# Mutations in a nanobody designed against an EthD domain-containing protein

The target was an EthD domain-containing protein from leotiomyceta: MAPQKQLVLKLTSFRYKKEGISWKDFHEYGARHHAPMAARIQERHGAYKITHVYTPPITKSLITEKLPWALRPGWKLDDHDVSISMYVPDPETLQAIIADPEFQSLVAGEDHILDQERATVTAGWEEVFLDEGKIVDVERESWEALTAMGQDSKKTSAPEDVRI

The starting nanobody, numbered sequentially like the target, was: QVQLQQSGGGLVQAGGSLRLSCAASGRTSSIALRGWFRQAPGKEREFVGGIHGLDGYTTYADSVRGRFTISRDDAKATVYLQMNSLKPEDTAVYYCATEAIIEPGLNFRSEWIWGQGTQVTVSS

Backbone model:
């Protein structure tokens, strides 16, 4: 019996560490304060996963020193300091998380740890082809279905701290 | 509305200690972060340290780590900055500040509310 593909909306923010904060403190803020609380809040709203990927200078050099073939001609090495990904079933789940007062309190006050002016965000529907070392052989979403999911959405009017 | 009233500060010799206080009044339930900033003459304002309201997590700038400690008294809605091993380069006007949630929900907004400032001067 082939596994059923679960529809996953992935929202990823790319963030930059503020000058004057050490990498140790930056990571500990994320791991000891932000992520544990964010995980509990998102779990109660039905999120699937939250991940942090930290890319300090030593891991940024990994590509140039150990994996130079991964940087194709004309490609640029991204310089963000952390990416944070939220995995949810639909935009409504994301809206419920963002509107949660505890989540809003958690994300407030990040200007001292993050250079908010540089942050970027993207969202998209995740397609999985290999998972835990196993090929995922399920029917793929059509381009039409993927694009239709975004057409009824409207961005909230320019609120501060749209970033997740 | 949140208002911040600072106290403490003054003149102290290098190696000495001072404690600054910052009492919040008004809608203190809207406070997410309470922090300390400082500005030396001719320099930009810089972050010193902060304490988050949800879990009491503290963060410090590298320049003060190990010497400064933030604590809070929730019953008085007051945060403290204990400054030990003071150096002449710590001389500045110290501001407490808070990020307060002014509009919750999908149109989330917050703003920084600032105390009046307290002079700290570290001599010799």
């Amino acid at each position: 019996m082939a596994p059923q593909k679960q529809l996953v909306l992935k929202l990823t923010s790319f963030r930059y560490k503020k000058e004057g904060i050490s990498w140790k403190d930056f990571h500990e803020y994320g791991a000891r304060h932000h992520a544990p609380m964010a995980a509990r809040i998102q779990e109660r709203h039905g999120a699937y996963k939250i991940t942090h990927v930290y890319t300090p200078p030593i891991t940024k050099s990994l590509i140039t020193e150990k994996l130079p073939w991964a940087l194709r001609p004309g490609w640029k090495l991204d310089d963000h300091d952390v990416s944070i990904s939220m995995y949810v079933p639909d935009p409504e789940t994301l809206q419920a998380i963002i509107a949660d007062p505890e989540f809003q309190s958690l994300v407030a006050g990040e200007d001292h740890i993050l250079d908010q002016e540089r942050a970027t965000v993207t969202a998209g529907w995740e397609e999985v082809f290999l998972d835990e070392g196993k090929i995922v052989d399920v029917e793929r979403e059509s381009w039409e279905a993927l694009t239709a999911m975004g057409q009824d959405s409207k961005k909230t009017s320019a609120p501060e701290d749209v970033r997740i | 509305q949140v208002q911040l009233q600072q106290s403490g500060g003054g003149l102290v010799q290098a190696g000495g200690s001072l404690r600054l206080s910052c009492a919040a009044s008004g809608r203190t339930s809207s406070i997410a972060l309470r922090g300390w900033f400082r500005q030396a003459p001719g320099k930009e304002r810089e972050f010193v340290g902060g304490i988050h309201g949800l879990d009491g997590y503290t963060t410090y700038a590298d320049s003060v780590r190990g010497r400064f400690t933030i604590s809070r008294d929730d019953a008085k809605a007051t945060v403290y900055l204990q400054m030990n091993s003071l150096k002449p380069e710590d001389t500045a006007v110290y501001y407490c500040a808070t990020e307060a949630i002014i509009e919750p929900g999908l149109n989330f907004r917050s703003e920084w509310i600032w105390g009046q400032g307290t002079q700290v001067t570290v001599s010799s």

All structures and effects described here were predicted by computation, and none was tested in an experiment.

## E99K

The predicted effect of E99K, in CDR3, was much stronger binding. Glu99 had touched target Ala108 and Gly109 but held its negative charge near target Asp111. Lys99 formed a salt bridge with that aspartate and hydrogen-bonded to the Ala108 backbone. Turning repulsion into attraction probably explained the gain, and this mutant became the current lead.

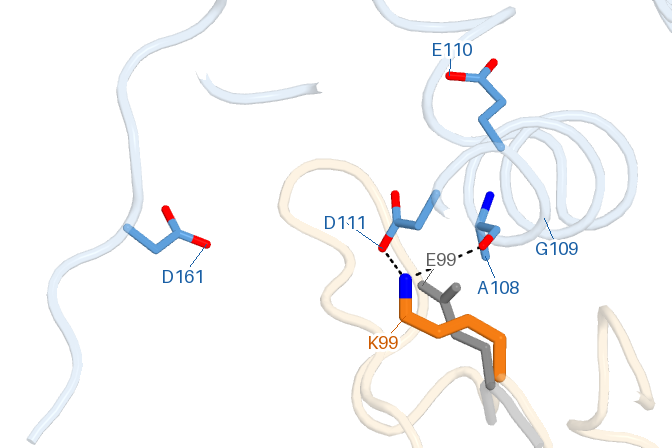
E99K near target Ala108, Gly109 and Asp111, with the old side chain in gray, the new one in orange and target residues in blue. In every panel, a dashed line is a polar contact in that particular model; only those that persist from model to model count as bonds in the text.

## A32L

Against the current lead, the CDR1 mutation A32L likely lost on binding by a wide margin. Ala32 had rested against Ser105 in a target helix, whereas the mutant could not be placed reliably on the target. Leucine may have been too large for a space that suited a methyl group. Alanine stayed.

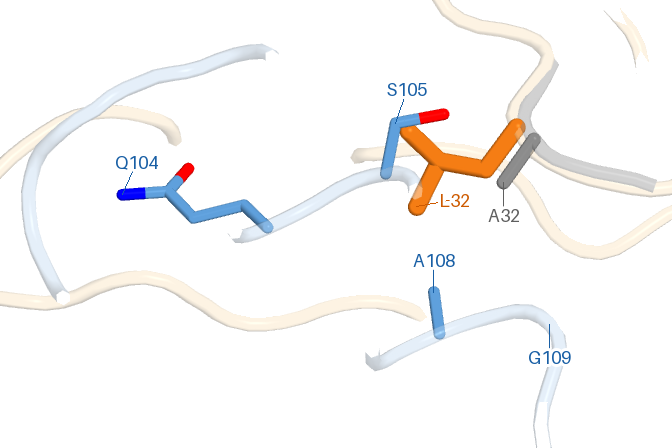
A32L laid onto the earlier design's pose, beside target Gln104, Ser105, Ala108 and Gly109.

## W112R

When W112R was applied in CDR3, contact with the target was expected to weaken greatly. Trp112 had only grazed target Asp111, and although arginine might have paired with that acid, no dependable model of the complex emerged. So slight a contact did not explain the loss; perhaps the tryptophan supported its own loop. It was retained.

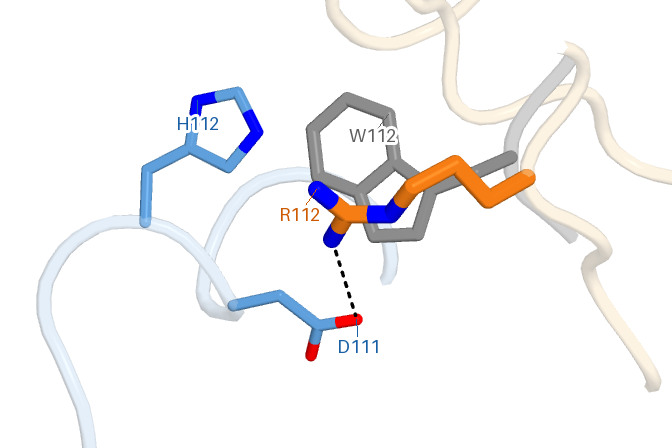
W112R with target Asp111 and His112.

## L33A

Owing to L33A, in CDR1, the modelled complex weakened. Leu33 had lain against target His112, while the shorter alanine merely brushed target Gly109. Binder His52 found new hydrogen bonds to the target backbone but left target Tyr29, and binder Tyr57 lost its bond to the backbone of target Glu28. Leucine's reach apparently helped seat the nanobody, and the mutation was dropped.

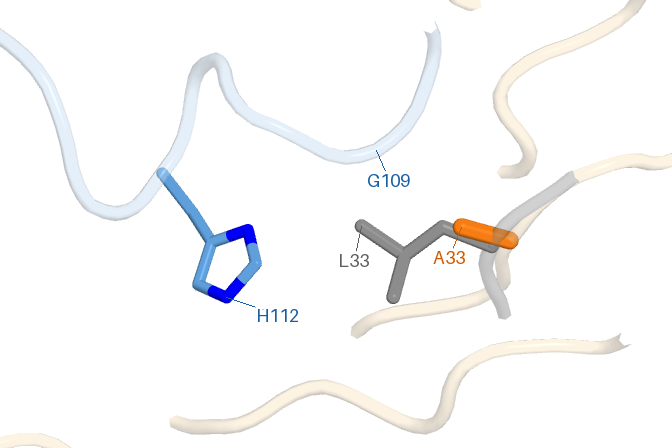
L33A with target Gly109 and His112.

## L54M

The CDR2 mutant L54M was predicted to be affinity-enhancing. In the current lead, Leu54 had touched target Met37, Ser105 and Leu106. Methionine kept those neighbours and also reached target Glu102, while binder Asn107 picked up target Pro159. A flexible, unbranched chain plausibly followed this helical surface more closely. L54M joined E99K in the current lead.

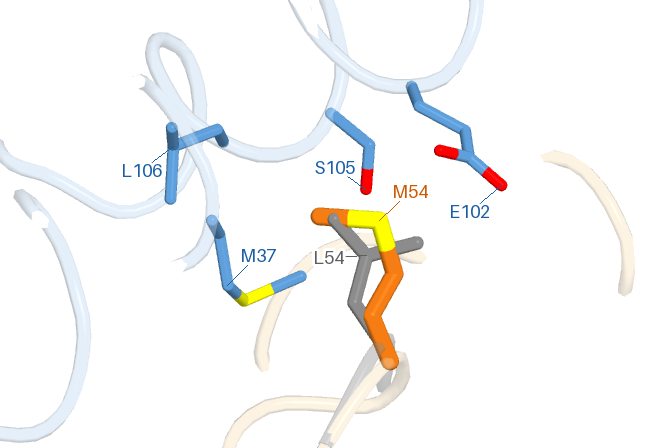
L54M among target Met37, Glu102, Ser105 and Leu106.

## S110Y

With S110Y in the binder's CDR3, computed affinity fell far below that of the current lead. The Ser110 backbone had hydrogen-bonded to target Asp161. Tyrosine lost that bond and leaned on target Val107 and Ala108, while nearby binder residues let go of target Ala99 and Pro159. The ring probably gained its packing by displacing the loop, and the mutation was discarded.

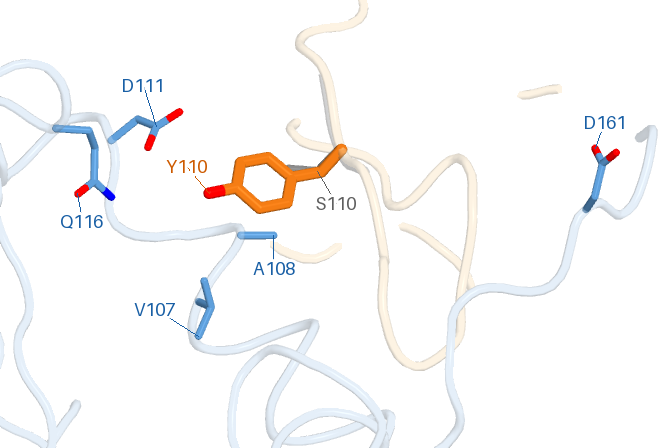
S110Y near target Val107, Ala108 and Asp161.

## L106Y

The CDR3 mutation L106Y most likely left binding neither stronger nor weaker. Binder Leu106 had touched target Gln95, Ile98 and Ala99, of which tyrosine kept only Ala99. The lost contacts may have contributed little, or the broad ring may have made up for them. The current lead kept leucine.

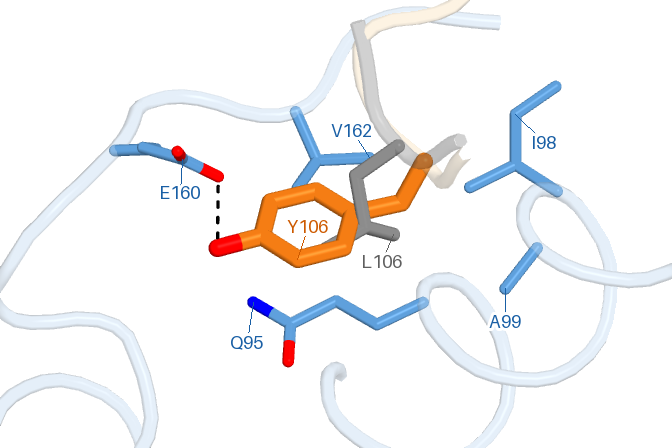
L106Y near target Gln95, Ile98 and Ala99.

## I101F

Compared with the current lead, I101F in CDR3 likely lost heavily on binding. Ile101 had rested on target Gln104, and phenylalanine added target Ser105. However, binder Lys99 lost its hydrogen bond to the target Ala108 backbone, and binder Asn107 parted from target Pro159. The larger side chain seemed to disturb its neighbours, so isoleucine remained.

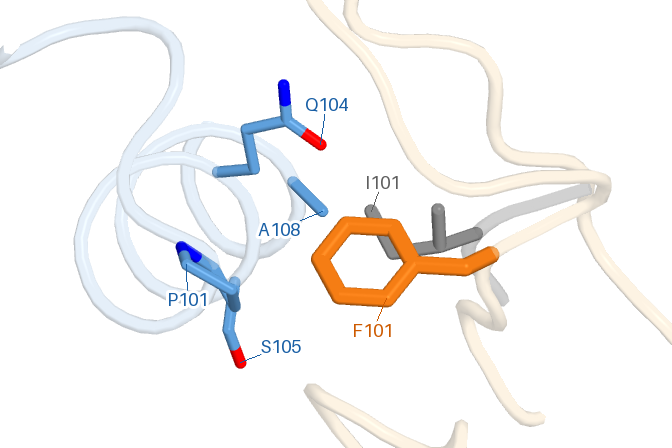
I101F with target Pro101, Gln104, Ser105 and Ala108.

## G105H

Once G105H was introduced into CDR3, the hold on the target was predicted to weaken sharply. Gly105 had hydrogen-bonded through its backbone to target Gln104, which histidine scarcely touched. Binder Leu106 and Phe108 lost packing, and binder His52 lost its hydrogen bond to target His33. The loop may have needed glycine's small size or backbone freedom, and the mutant was set aside.

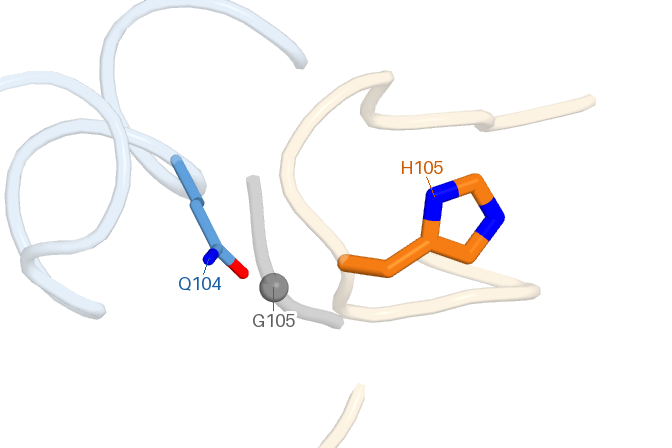
G105H beside target Gln104.

## F108Y

As a result of F108Y, also in CDR3, the predicted complex became weaker. Phe108 had nestled among target Gln104, Val107, Asp161 and Val162, but tyrosine retained only Gln104. A hydroxyl needs room and is costly to bury without a partner, which may have kept the ring out of this partly nonpolar site. Phenylalanine stayed.

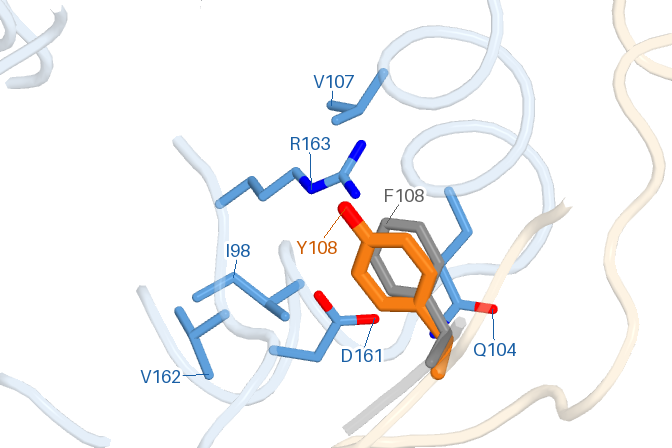
F108Y among target Gln104, Val107, Asp161 and Val162.

## G53A

The CDR2 mutant G53A was classed as likely to enhance affinity. Neither glycine nor alanine made a lasting contact with the target, and the only change elsewhere was that binder Leu106 left target Ala99. The contacts therefore did not explain the gain, although alanine may have steadied the loop by restricting its backbone. G53A was carried forward with E99K and L54M.

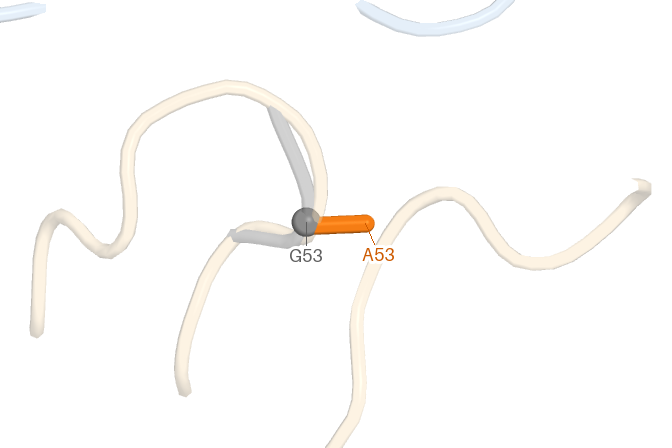
G53A, with no target residue close enough to be drawn.

## G105A

With G105A on the binder, expected affinity dropped steeply relative to the current lead. Alanine preserved the backbone hydrogen bond to target Gln104, so that bond alone was evidently not enough. As with histidine at this position, binder His52 lost its bond to target His33, suggesting that even a methyl group altered how the nanobody sat. Glycine was kept.

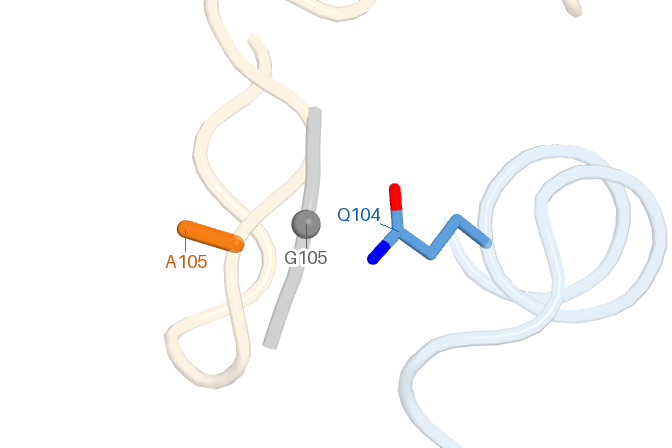
G105A beside target Gln104.

## R109E

The predicted effect of R109E, in CDR3, was weaker binding. Both arginine and glutamate made only glancing contact with target Asp161, so direct contacts offered little explanation. Charges act over a distance, however, and replacing a positive group with a negative one near an aspartate could have been unfavorable. The current lead was unchanged.

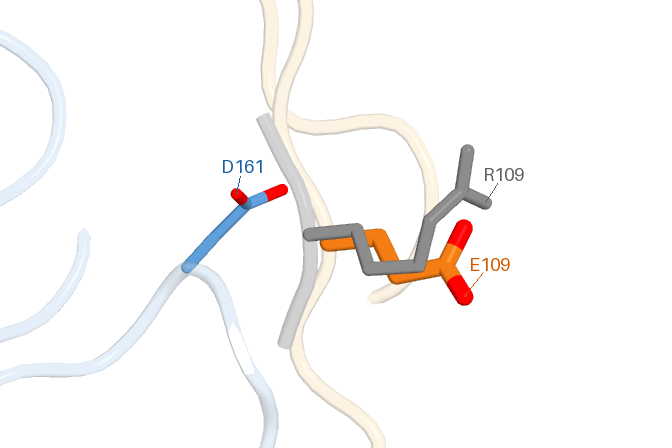
R109E beside target Asp161.

## M54F

Set against the current lead, M54F likely lost on binding. Phenylalanine kept the CDR2 methionine's contacts with target Met37 and Glu102 but gave up target Ser105 and Leu106. Since methionine had also outperformed leucine, the site appeared to reward an adaptable shape more than hydrophobic bulk. Methionine remained.

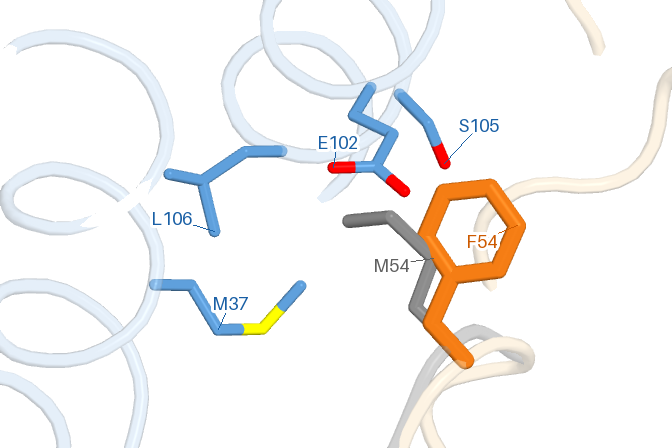
M54F among target Met37, Glu102, Ser105 and Leu106.

## D55S

When D55S was made in CDR2, association with the target was expected to weaken markedly. Like aspartate, serine hydrogen-bonded to target His33 and touched target Met37, but it no longer packed against the histidine. Binder His52 and Tyr57 also lost contacts. Aspartate's size or charge probably helped organize this patch, and it was retained.

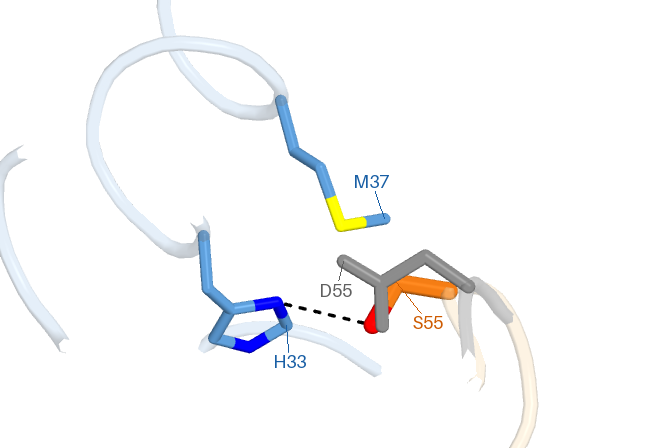
D55S with target His33 and Met37.

## S110D

Owing to S110D, the computed complex weakened. Aspartate touched target Ala108 and formed a salt bridge with target Arg163, but serine's backbone hydrogen bond to target Asp161 disappeared, as it had with tyrosine. The new charge pair apparently could not repay that loss, and the mutation was not adopted.

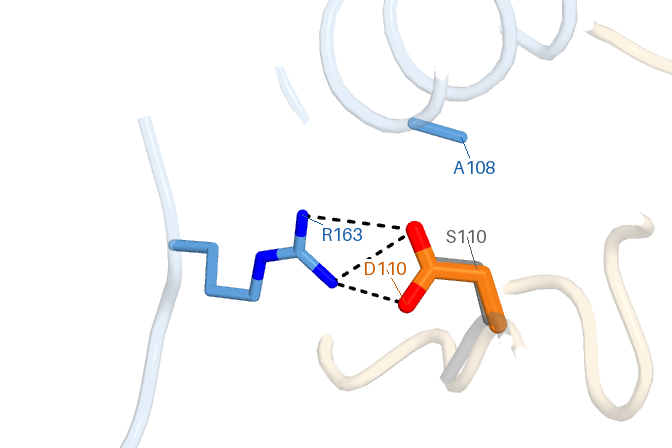
S110D with target Ala108 and Arg163.

## E99K, L54M and G53A together

The best design combined E99K, L54M and G53A. Its interface was modelled with confidence, and it was predicted to bind far better than the starting nanobody.

Its sequence was: QVQLQQSGGGLVQAGGSLRLSCAASGRTSSIALRGWFRQAPGKEREFVGGIHAMDGYTTYADSVRGRFTISRDDAKATVYLQMNSLKPEDTAVYYCATKAIIEPGLNFRSEWIWGQGTQVTVSS

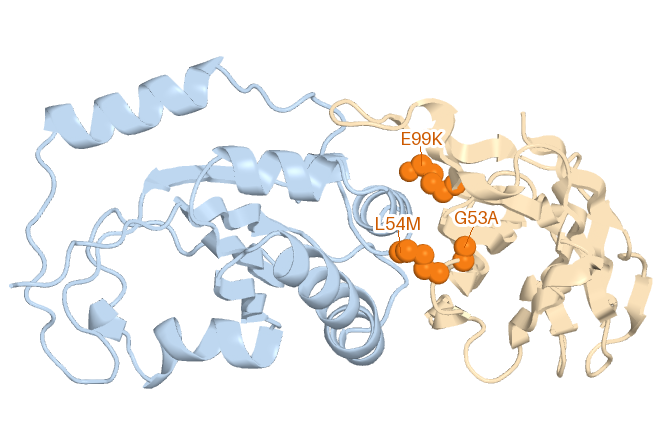
The whole final complex, with the target pale blue, the binder pale orange and the side chains from G53A, L54M and E99K as orange spheres.

## What the target asked of a binder

The predictions favored a positive side chain at binder position 99, facing target Asp111, and a flexible hydrophobic one at position 54, against target Met37 and the helix bearing Glu102 to Leu106. In the same binder loop, they preferred alanine at 53 and aspartate at 55, the latter engaging target His33. Binder Leu33 and Phe108 supplied nonpolar packing, and Gly105 and Ser110 supplied backbone hydrogen bonds. Binder His52, Tyr57 and several framework residues also lined the interface but were never varied, while position 106 tolerated tyrosine.

The predictions disfavored added bulk at binder positions 32, 101 and 105, an aromatic ring at 54, a hydroxyl on the ring at 108, and shorter side chains at 33 and 55. They also went against glutamate at 109, tyrosine or aspartate at 110, and arginine in place of Trp112. A new contact, even a salt bridge, was no assurance of better predicted binding when it came at the expense of interactions the loops already made.